The target is the bacterial ribonuclease VapC: MIVIDTHVLVWTMQDDARLGAQARRIIDEMIGKSRILVSAITPWEIAMLVQKGRLALGDEVGRWVDSALSLPGLQLAPLEPSIAVDSVRLPGEFHADPADRIIVATARLHRVPLLTADQAILSYGARGHLQALAAG

The starting binder is a nanobody: QVQLVESGGGMVQPGGSLRLSCAASGFTFKHSSMSWVRRAPGKGPEWVSYINPSSKLKIYADSVKGRFTISRDNAKNTLYLQMNSLKPEDTALYYCARIYFEGGTQYTYWGQGTQVTVSS

The predicted pose of the binder on its target:
């Protein structure tokens, strides 16, 4: 089982070239096997990026999110109180926005890898605070 | 009212080909993710293939990769499955499925199915 972050979900749904070959193999192996976990914060992050003009989907954001969450084997991870609290208390130096902290806390709670292209998360993983896998 | 009507099944010898079609109505097909699911005799449902609304993402179960091709025509509200190099283990009732997300849960709606039989 893996957690995928917001950009990885978007790149998967759009078949974006920024999703690297290793990441594609990982996702392909887990599709249809109930092994892909997405934080409930990811739909919010997508909506915010669209509203701020930083992400263009080619569709109304609600419909796009519903379609993305229909990916076979995808599970939505709720924002449980323990994840919310842990996101504020993450060990070590990690200067990231709240959405990234929640996604990292989700991967830590479930004790599974996080697939991401975010360099701050990858560096945090390299310091031993989670298993972070490069999506690029 | 959502309706999914599958067609194009039949009997074929091993190595043969079939093209399944699914006529969709009662929902906005062009905005929906779609799948093919099959149920072999004595087995539960097995996911076969998925296509997103834009057709940019097409995914296949390992058992059918390289042999089956999913496609859609959003102008005709029709989903397709091209099945090549058919094997006896492909014998199943094939369902067109709409997958949708509501209230934090994935749901699947599917039709009556079309029978595919592969035998010598």
């Amino acid at each position: 089982m893996i957690v995928i972050d917001t950009h990885v979900l978007v790149w998967t749904m759009q078949d974006d070239a920024r999703l690297g070959a290793q990441a594609r193999r990982i996702i392909d192996e887990m599709i249809g096997k109930s092994r892909i976990l997405v934080s409930a914060i990811t739909p919010w992050e997508i909506a915010m990026l669209v509203q701020k003009g930083r992400l263009a989907l080619g569709d109304e954001v609600g419909r796009w999110v519903d379609s993305a969450l229909s990916l076979p084997g995808l599970q939505l991870a709720p924002l449980e109180p323990s994840i919310a609290v842990d996101s504020v208390r993450l060990p070590g130096e990690f200067h990231a926005d709240p959405a990234d902290r929640i996604i990292v806390a989700t991967a830590r709670l479930h004790r599974v890898p996080l697939l991401t292209a975010d360099q701050a998360i990858l560096s945090y993983g390299a310091r031993g605070h989670l298993q972070a896998l490069a999506a690029g | 009212q959502v309706q999914l009507v599958e067609s194009g099944g039949g009997m074929v010898q091993p190595g043969g080909s079939l093209r399944l079609s699914c006529a969709a109505s009662g929902f906005t097909f062009k905005h929906s993710s779609m799948s093919w699911v099959r149920r072999a005799p004595g087995k539960g449902p097995e996911w076969v293939s998925y296509i997103n609304p834009s057709s940019k993402l097409k995914i296949y179960a390992d058992s059918v990769k390289g042999r089956f091709t999913i496609s859609r025509d959003n102008a005709k509200n029709t989903l397709y499955l091209q099945m090549n190099s058919l094997k006896p283990e492909d014998t199943a009732l094939y369902y067109c499925a709409r997958i949708y997300f509501e209230g934090g849960t994935q749901y699947t709606y599917w039709g009556q199915g079309t029978q595919v039989t592969v035998s010598s």

The site is largely helical, bringing together target residues Thr12 to Asp15, Asp28 and Ile31, and a stretch from Arg63 to Leu76. The binder meets it mainly through its three variable loops, CDR1 to CDR3. Numbering runs sequentially along each chain and follows no antibody scheme. All structures and binding outcomes here are computed predictions, not measurements. Each candidate is compared with its parent, the best design so far.

## Candidate 1: L57F

Leu57, in CDR2, rests against target Thr12 and Met13. The variant is predicted to bind less strongly than the parent and is dropped. The ring also reaches target Ile31 and Leu71, so the contacts alone do not explain the loss.

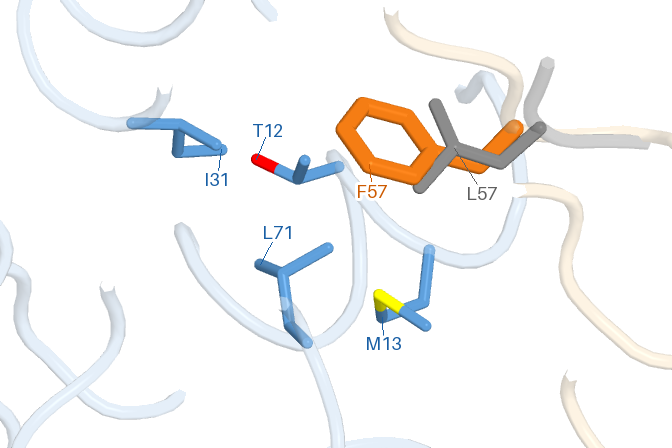
L57F beside target Thr12, Met13, Ile31 and Leu71, with the old side chain gray, the new one orange and target residues blue. Only one of the repeated predictions is pictured each time, with dashes for its possible hydrogen bonds; the discussion ignores those that don't recur across predictions.

## Candidate 2: I99E

Ile99, in CDR3, lies against target Ser70. With this edit, the modelled binder holds the target far more tightly and becomes the parent. Glu99 touches target Ser70 and Pro72, while binder Phe101 gains contact with that serine and binder Gln106 shifts a hydrogen bond from the target's Leu69 backbone to that of Ser70. A polar side chain may suit the serine's surroundings, or help seat the loop.

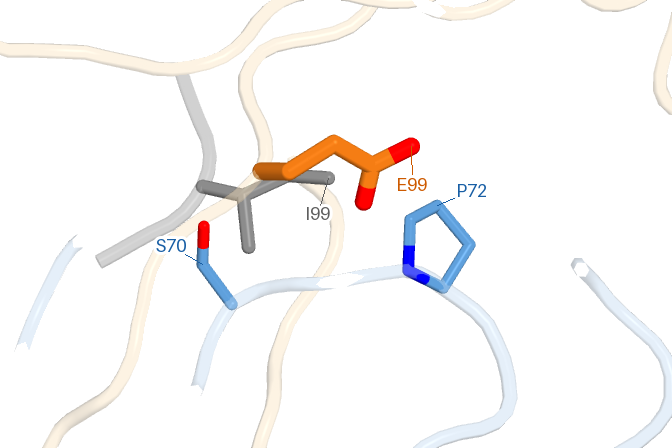
I99E with target Ser70 and Pro72.

## Candidate 3: E99T

Threonine replaces the new Glu99, which spans target Ser70 and Pro72. For predicted binding, the edit is strongly detrimental, and glutamate stays. Thr99 reaches only the serine, which binder Phe101 and Gln106 no longer rest against. Polarity alone is apparently not enough; threonine, like isoleucine, branches near the backbone and may fit this loop poorly.

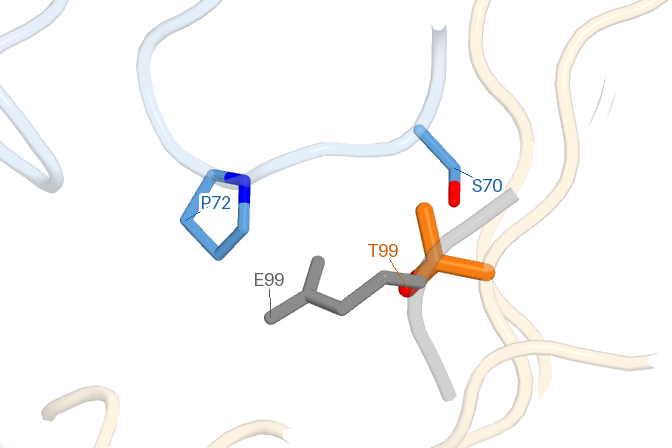
E99T with target Ser70 and Pro72.

## Candidate 4: P53S+L57W+E99N

In CDR2, Pro53 touches target Ser67 and Leu57 touches target Thr12 and Met13; in CDR3, Glu99 meets target Ser70 and Pro72. The variant is predicted to bind far less strongly and is set aside. It has no reliable modelled position on the target, so contacts cannot explain the result.

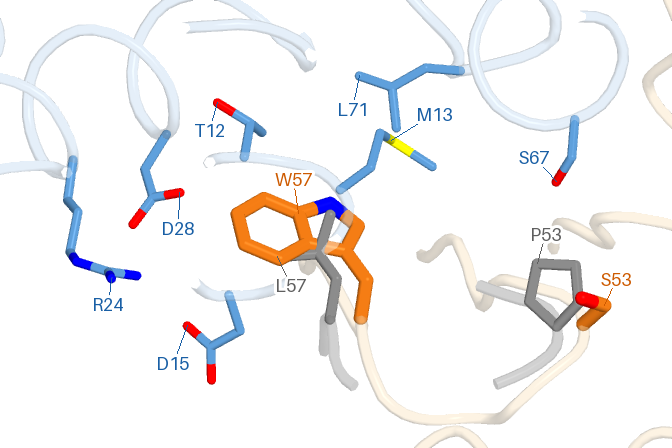
L57W and P53S, with target residues including Thr12, Met13 and Ser67.

## Candidate 5: L57F+E99N+F101Y

Binder Leu57 and Glu99 start from those same contacts, and Phe101, in CDR3, lies across target Asp66, Leu69 and Ser70. With all three edits, the binder is expected to hold the target more tightly, and it becomes the parent.

Phe57 adds target Ile31 and Leu71, Asn99 only grazes the target, and Tyr101 keeps the old ring's partners. Binder Tyr50 gains hydrogen bonds to the target's Ser67 backbone and Ser70. No single edit can take the credit, but since L57F alone was unfavorable, its effect may depend on the accompanying edits.

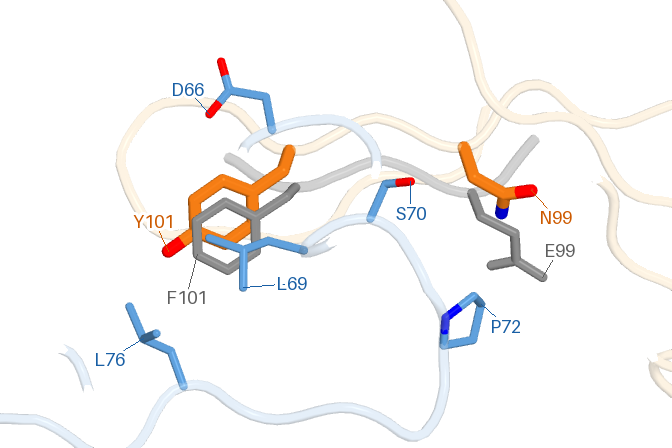
F101Y and E99N with target Asp66, Leu69, Ser70, Pro72 and Leu76.

## Candidate 6: S33D

Ser33, in CDR1, hydrogen-bonds to target Ser67 and Ser70. The edit is detrimental to computed binding and is not kept. Asp33 retains both bonds, but binder Tyr50 loses its own to those residues, and binder Pro53 parts from target Ser67. A larger, charged group probably disturbs this compact polar cluster.

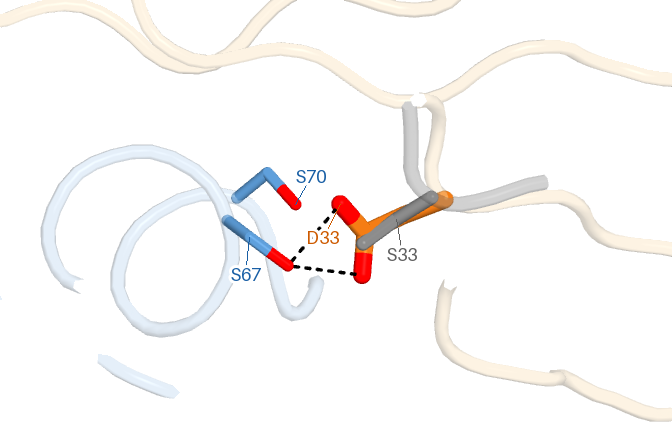
S33D with target Ser67 and Ser70.

## Candidate 7: Y101K

Binder Tyr101 covers target Asp66, Leu69 and Ser70. The lysine variant is predicted to bind far less strongly, so tyrosine remains. Lys101 only brushes these residues and forms no salt bridge with the aspartate, while binder Gln106 loses its bonds to the target backbone at Leu69 and Leu71. A flexible, charged chain seems a poor substitute for a flat ring here.

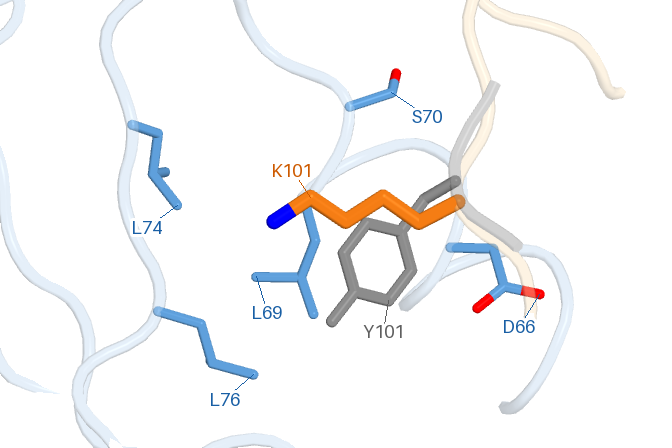
Y101K with target Asp66, Leu69, Ser70, Leu74 and Leu76.

## Candidate 8: T105E

Thr105, in CDR3, has no lasting contact with the target. With glutamate there, modelled binding is about as before, and the parent stands. Glu105 finds no steady partner either, which likely explains the tolerance. The salt bridge from binder Lys65 to target Asp28 disappears at no evident cost.

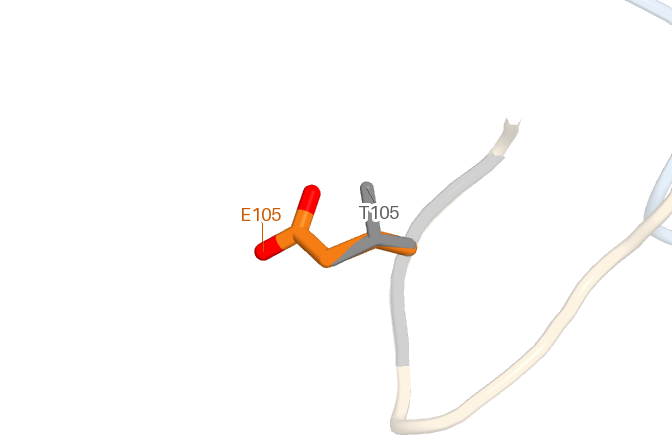
T105E, with no target residue close enough to draw.

## Candidate 9: K56D

Lys56, in CDR2, leans on target Gln14. As far as predicted binding goes, reversing its charge is highly detrimental, and lysine stays. Asp56 hardly reaches target Met13 and Asp15. Binder Asn52 loses its bond to the target's Met13 backbone, and binder Phe57 loses target Ile31. Repulsion from target Asp15 may displace the loop.

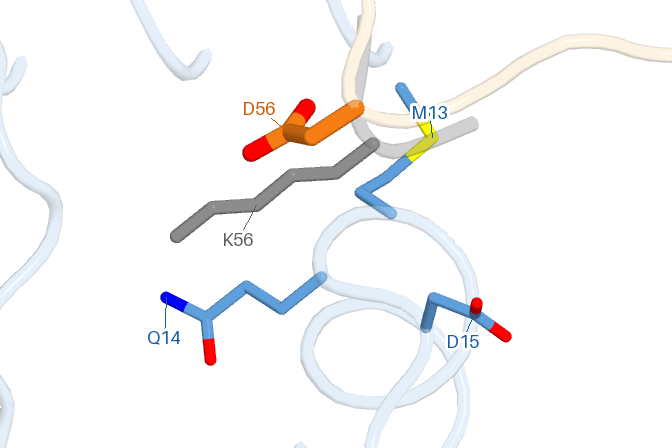
K56D with target Met13, Gln14 and Asp15.

## Candidate 10: I59H+N99S+Y101T

Ile59, in CDR2, contacts target Asp28 and Ile31, binder Asn99 grazes target Ser70 and Pro72, and binder Tyr101 covers the patch around target Leu69. The variant is computed to bind far less strongly and is discarded. His59 adds a hydrogen bond to target Asp28, but Ser99 and Thr101 make only faint contact. Losing the ring is a plausible cause, though it is not isolated here.

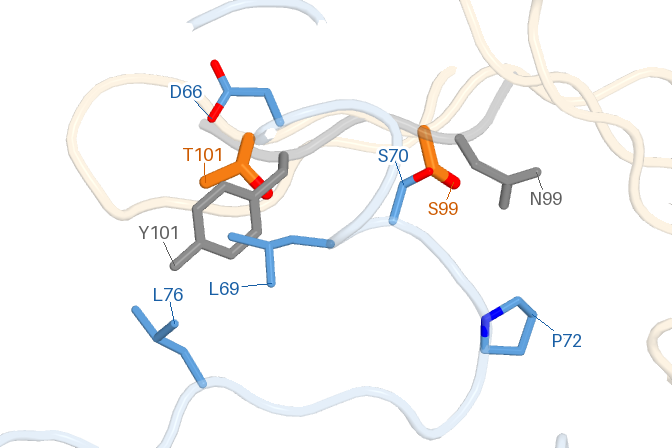
Y101T and N99S with target Asp66, Leu69, Ser70, Pro72 and Leu76.

## Candidate 11: S33Q+Y50T+Q106N

Binder Ser33 and Tyr50 both hydrogen-bond to target Ser67 and Ser70, while Gln106, in CDR3, bonds to the target backbone at Leu69, Leu71 and Leu74. With these edits, predicted binding is far looser, and the parent is retained. Gln33 still bonds to target Ser70, Thr50 touches only target Pro72, and Asn106 loses the backbone bonds. Any of these changes could contribute.

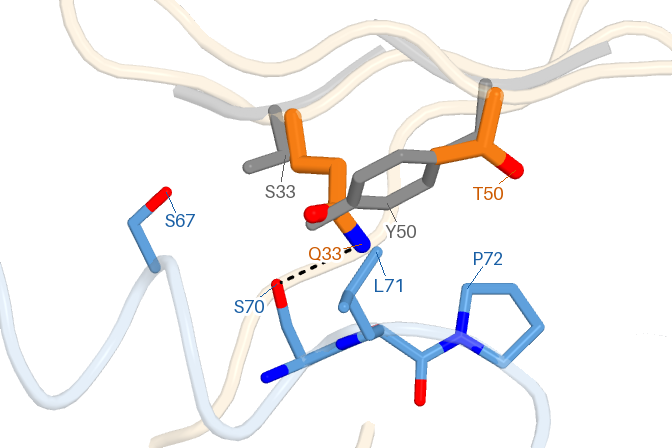
S33Q and Y50T with target Ser67, Ser70, Leu71 and Pro72.

## Candidate 12: Q106N

This time only binder Gln106 changes, with its bonds to the target's Leu69, Leu71 and Leu74 backbone. The edit is severely detrimental to modelled binding and is rejected. Asn106 merely skims the surface. It carries the same amide on a chain one carbon shorter, so reach is probably what it lacks.

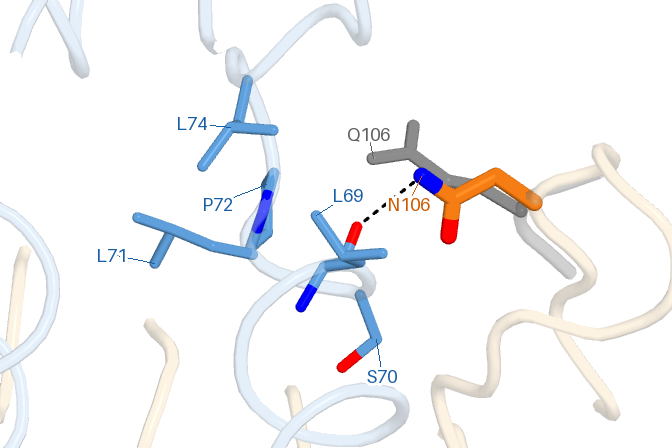
Q106N with target Leu69, Ser70, Leu71, Pro72 and Leu74.

## Candidate 13: N52V+Y100G+Y101H

Asn52, in CDR2, bonds to the target's Met13 backbone. In CDR3, Tyr100 grazes target Ser70 and Tyr101 covers target Asp66, Leu69 and Ser70. The variant is expected to bind far less strongly and is dropped. Valine's side chain cannot make the hydrogen bond, and His101 loses target Ser70. Glycine may also loosen the loop, but these effects cannot be separated.

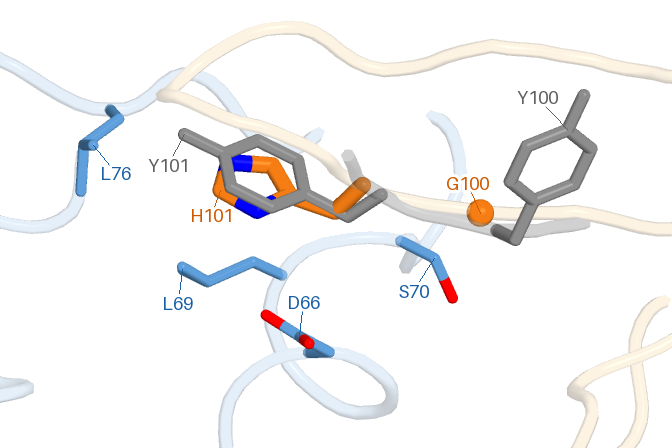
Y101H and Y100G with target Asp66, Leu69, Ser70 and Leu76.

## Candidate 14: F57W+I59Y+N99I

Binder Phe57 sits among target Thr12, Met13, Ile31 and Leu71, binder Ile59 meets target Asp28 and Ile31, and binder Asn99 makes only glancing contact. Once edited, the modelled binder holds the target far more loosely, so the parent stays.

Trp57 and Tyr59 bond to the target backbone at Met13 and Thr12 respectively, and the Ile99 backbone bonds to target Ser70. However, binder Ser33, Tyr50 and Asn52 all lose hydrogen bonds. The bulkier residues may push the binder out of register.

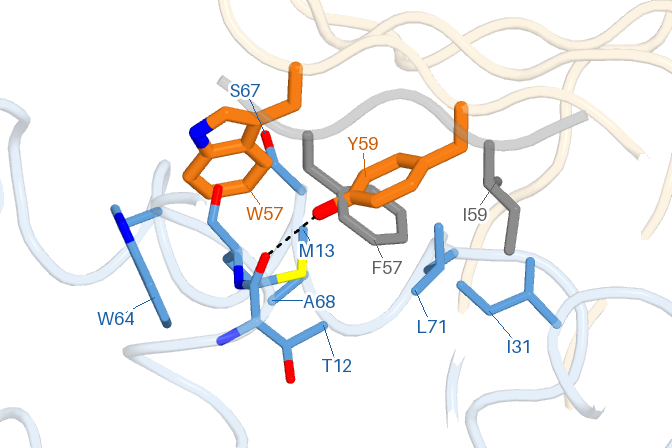
F57W and I59Y, with target residues including Thr12, Met13, Ile31, Trp64 and Leu71.

## Candidate 15: Y101N

Asparagine replaces the binder ring lying on target Asp66, Leu69 and Ser70. For predicted binding this is detrimental, and Tyr101 is kept. Asn101 has the same partners, so their identity does not explain the loss. A small amide may simply cover them less fully.

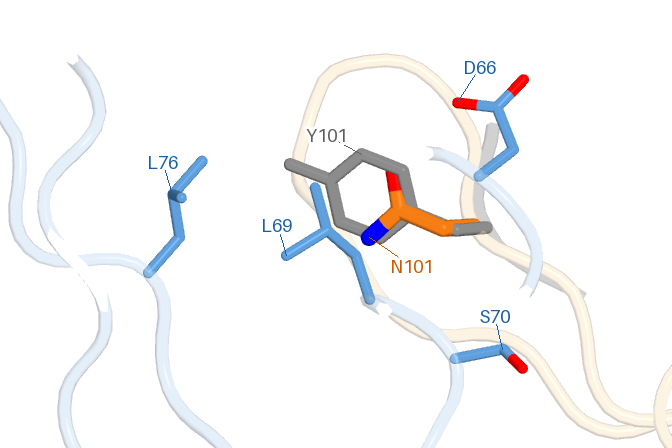
Y101N with target Asp66, Leu69, Ser70 and Leu76.

## Candidate 16: H31D+Y50F+Q106S

His31, in CDR1, rests on target Arg63, binder Tyr50 bonds to target Ser67 and Ser70, and binder Gln106 holds the nearby target backbone. The variant is predicted to bind far less strongly and is not carried forward.

Asp31 forms a salt bridge with target Arg63 but also sits near the like charge of target Asp59. Phe50 and Ser106 lose their predecessors' hydrogen bonds. Shortening residue 106 is a likely contributor, given Q106N.

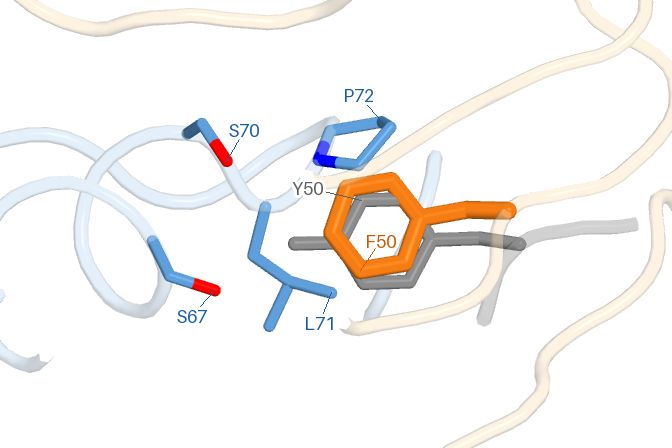
Y50F with target Ser67, Ser70, Leu71 and Pro72.

## Candidate 17: Y50P

Besides bonding to target Ser67 and Ser70, Tyr50 in CDR2 lies against target Leu71 and Pro72. With proline in its place, computed binding is about the same, and the parent stands. Pro50 touches only target Pro72, while binder Ser33 shifts its bond to the target's Ser67 backbone and picks up target Leu71. Binder Trp47 also reaches target Pro72, so neighbors may compensate for the missing ring.

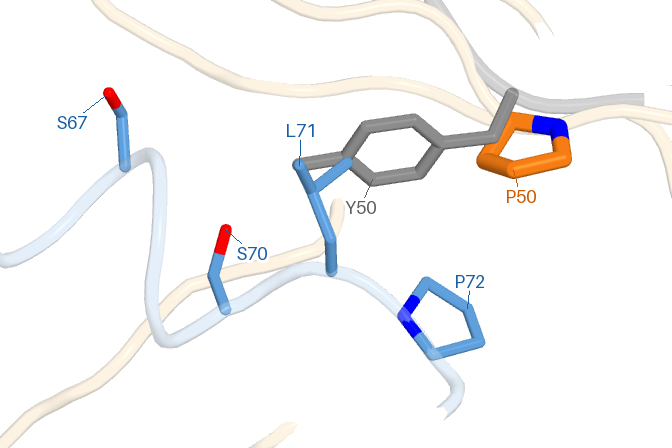
Y50P with target Ser67, Ser70, Leu71 and Pro72.

## The final design

The best design is candidate 5, which differs from the start by L57F+I99N+F101Y and is predicted to bind far more strongly: QVQLVESGGGMVQPGGSLRLSCAASGFTFKHSSMSWVRRAPGKGPEWVSYINPSSKFKIYADSVKGRFTISRDNAKNTLYLQMNSLKPEDTALYYCARNYYEGGTQYTYWGQGTQVTVSS

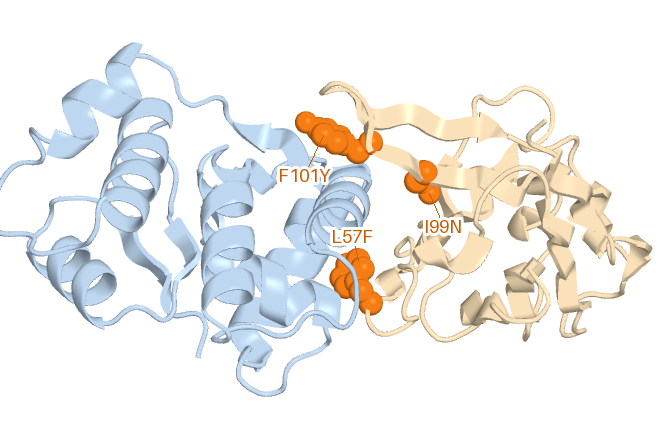
The final complex, with the target pale blue, the binder pale orange and side chains that differ from the start as orange spheres.

## What this target wants

In the binder's CDR3, the predictions favor glutamine at 106, long enough to bond to the target backbone, and an aromatic ring at 101 over target Asp66, Leu69 and Ser70. At binder position 99, glutamate does far better than isoleucine or threonine, while asparagine is supported only in combination.

In CDR1 and CDR2, they favor a small, neutral Ser33 beside the target's serines and Lys56 beside target Gln14. The best design also has Asn52 bonded to the target backbone and hydrophobic Phe57 and Ile59 around target Ile31, though no single edit demonstrates their benefit. Binder positions 50 and 105 each tolerate the one substitution tried alone.

The predictions argue against shortening residue 106, putting lysine or asparagine at 101, and placing aspartate at 33 or 56. Added contacts are not enough on their own, and several unfavorable candidates gain one while breaking hydrogen bonds elsewhere.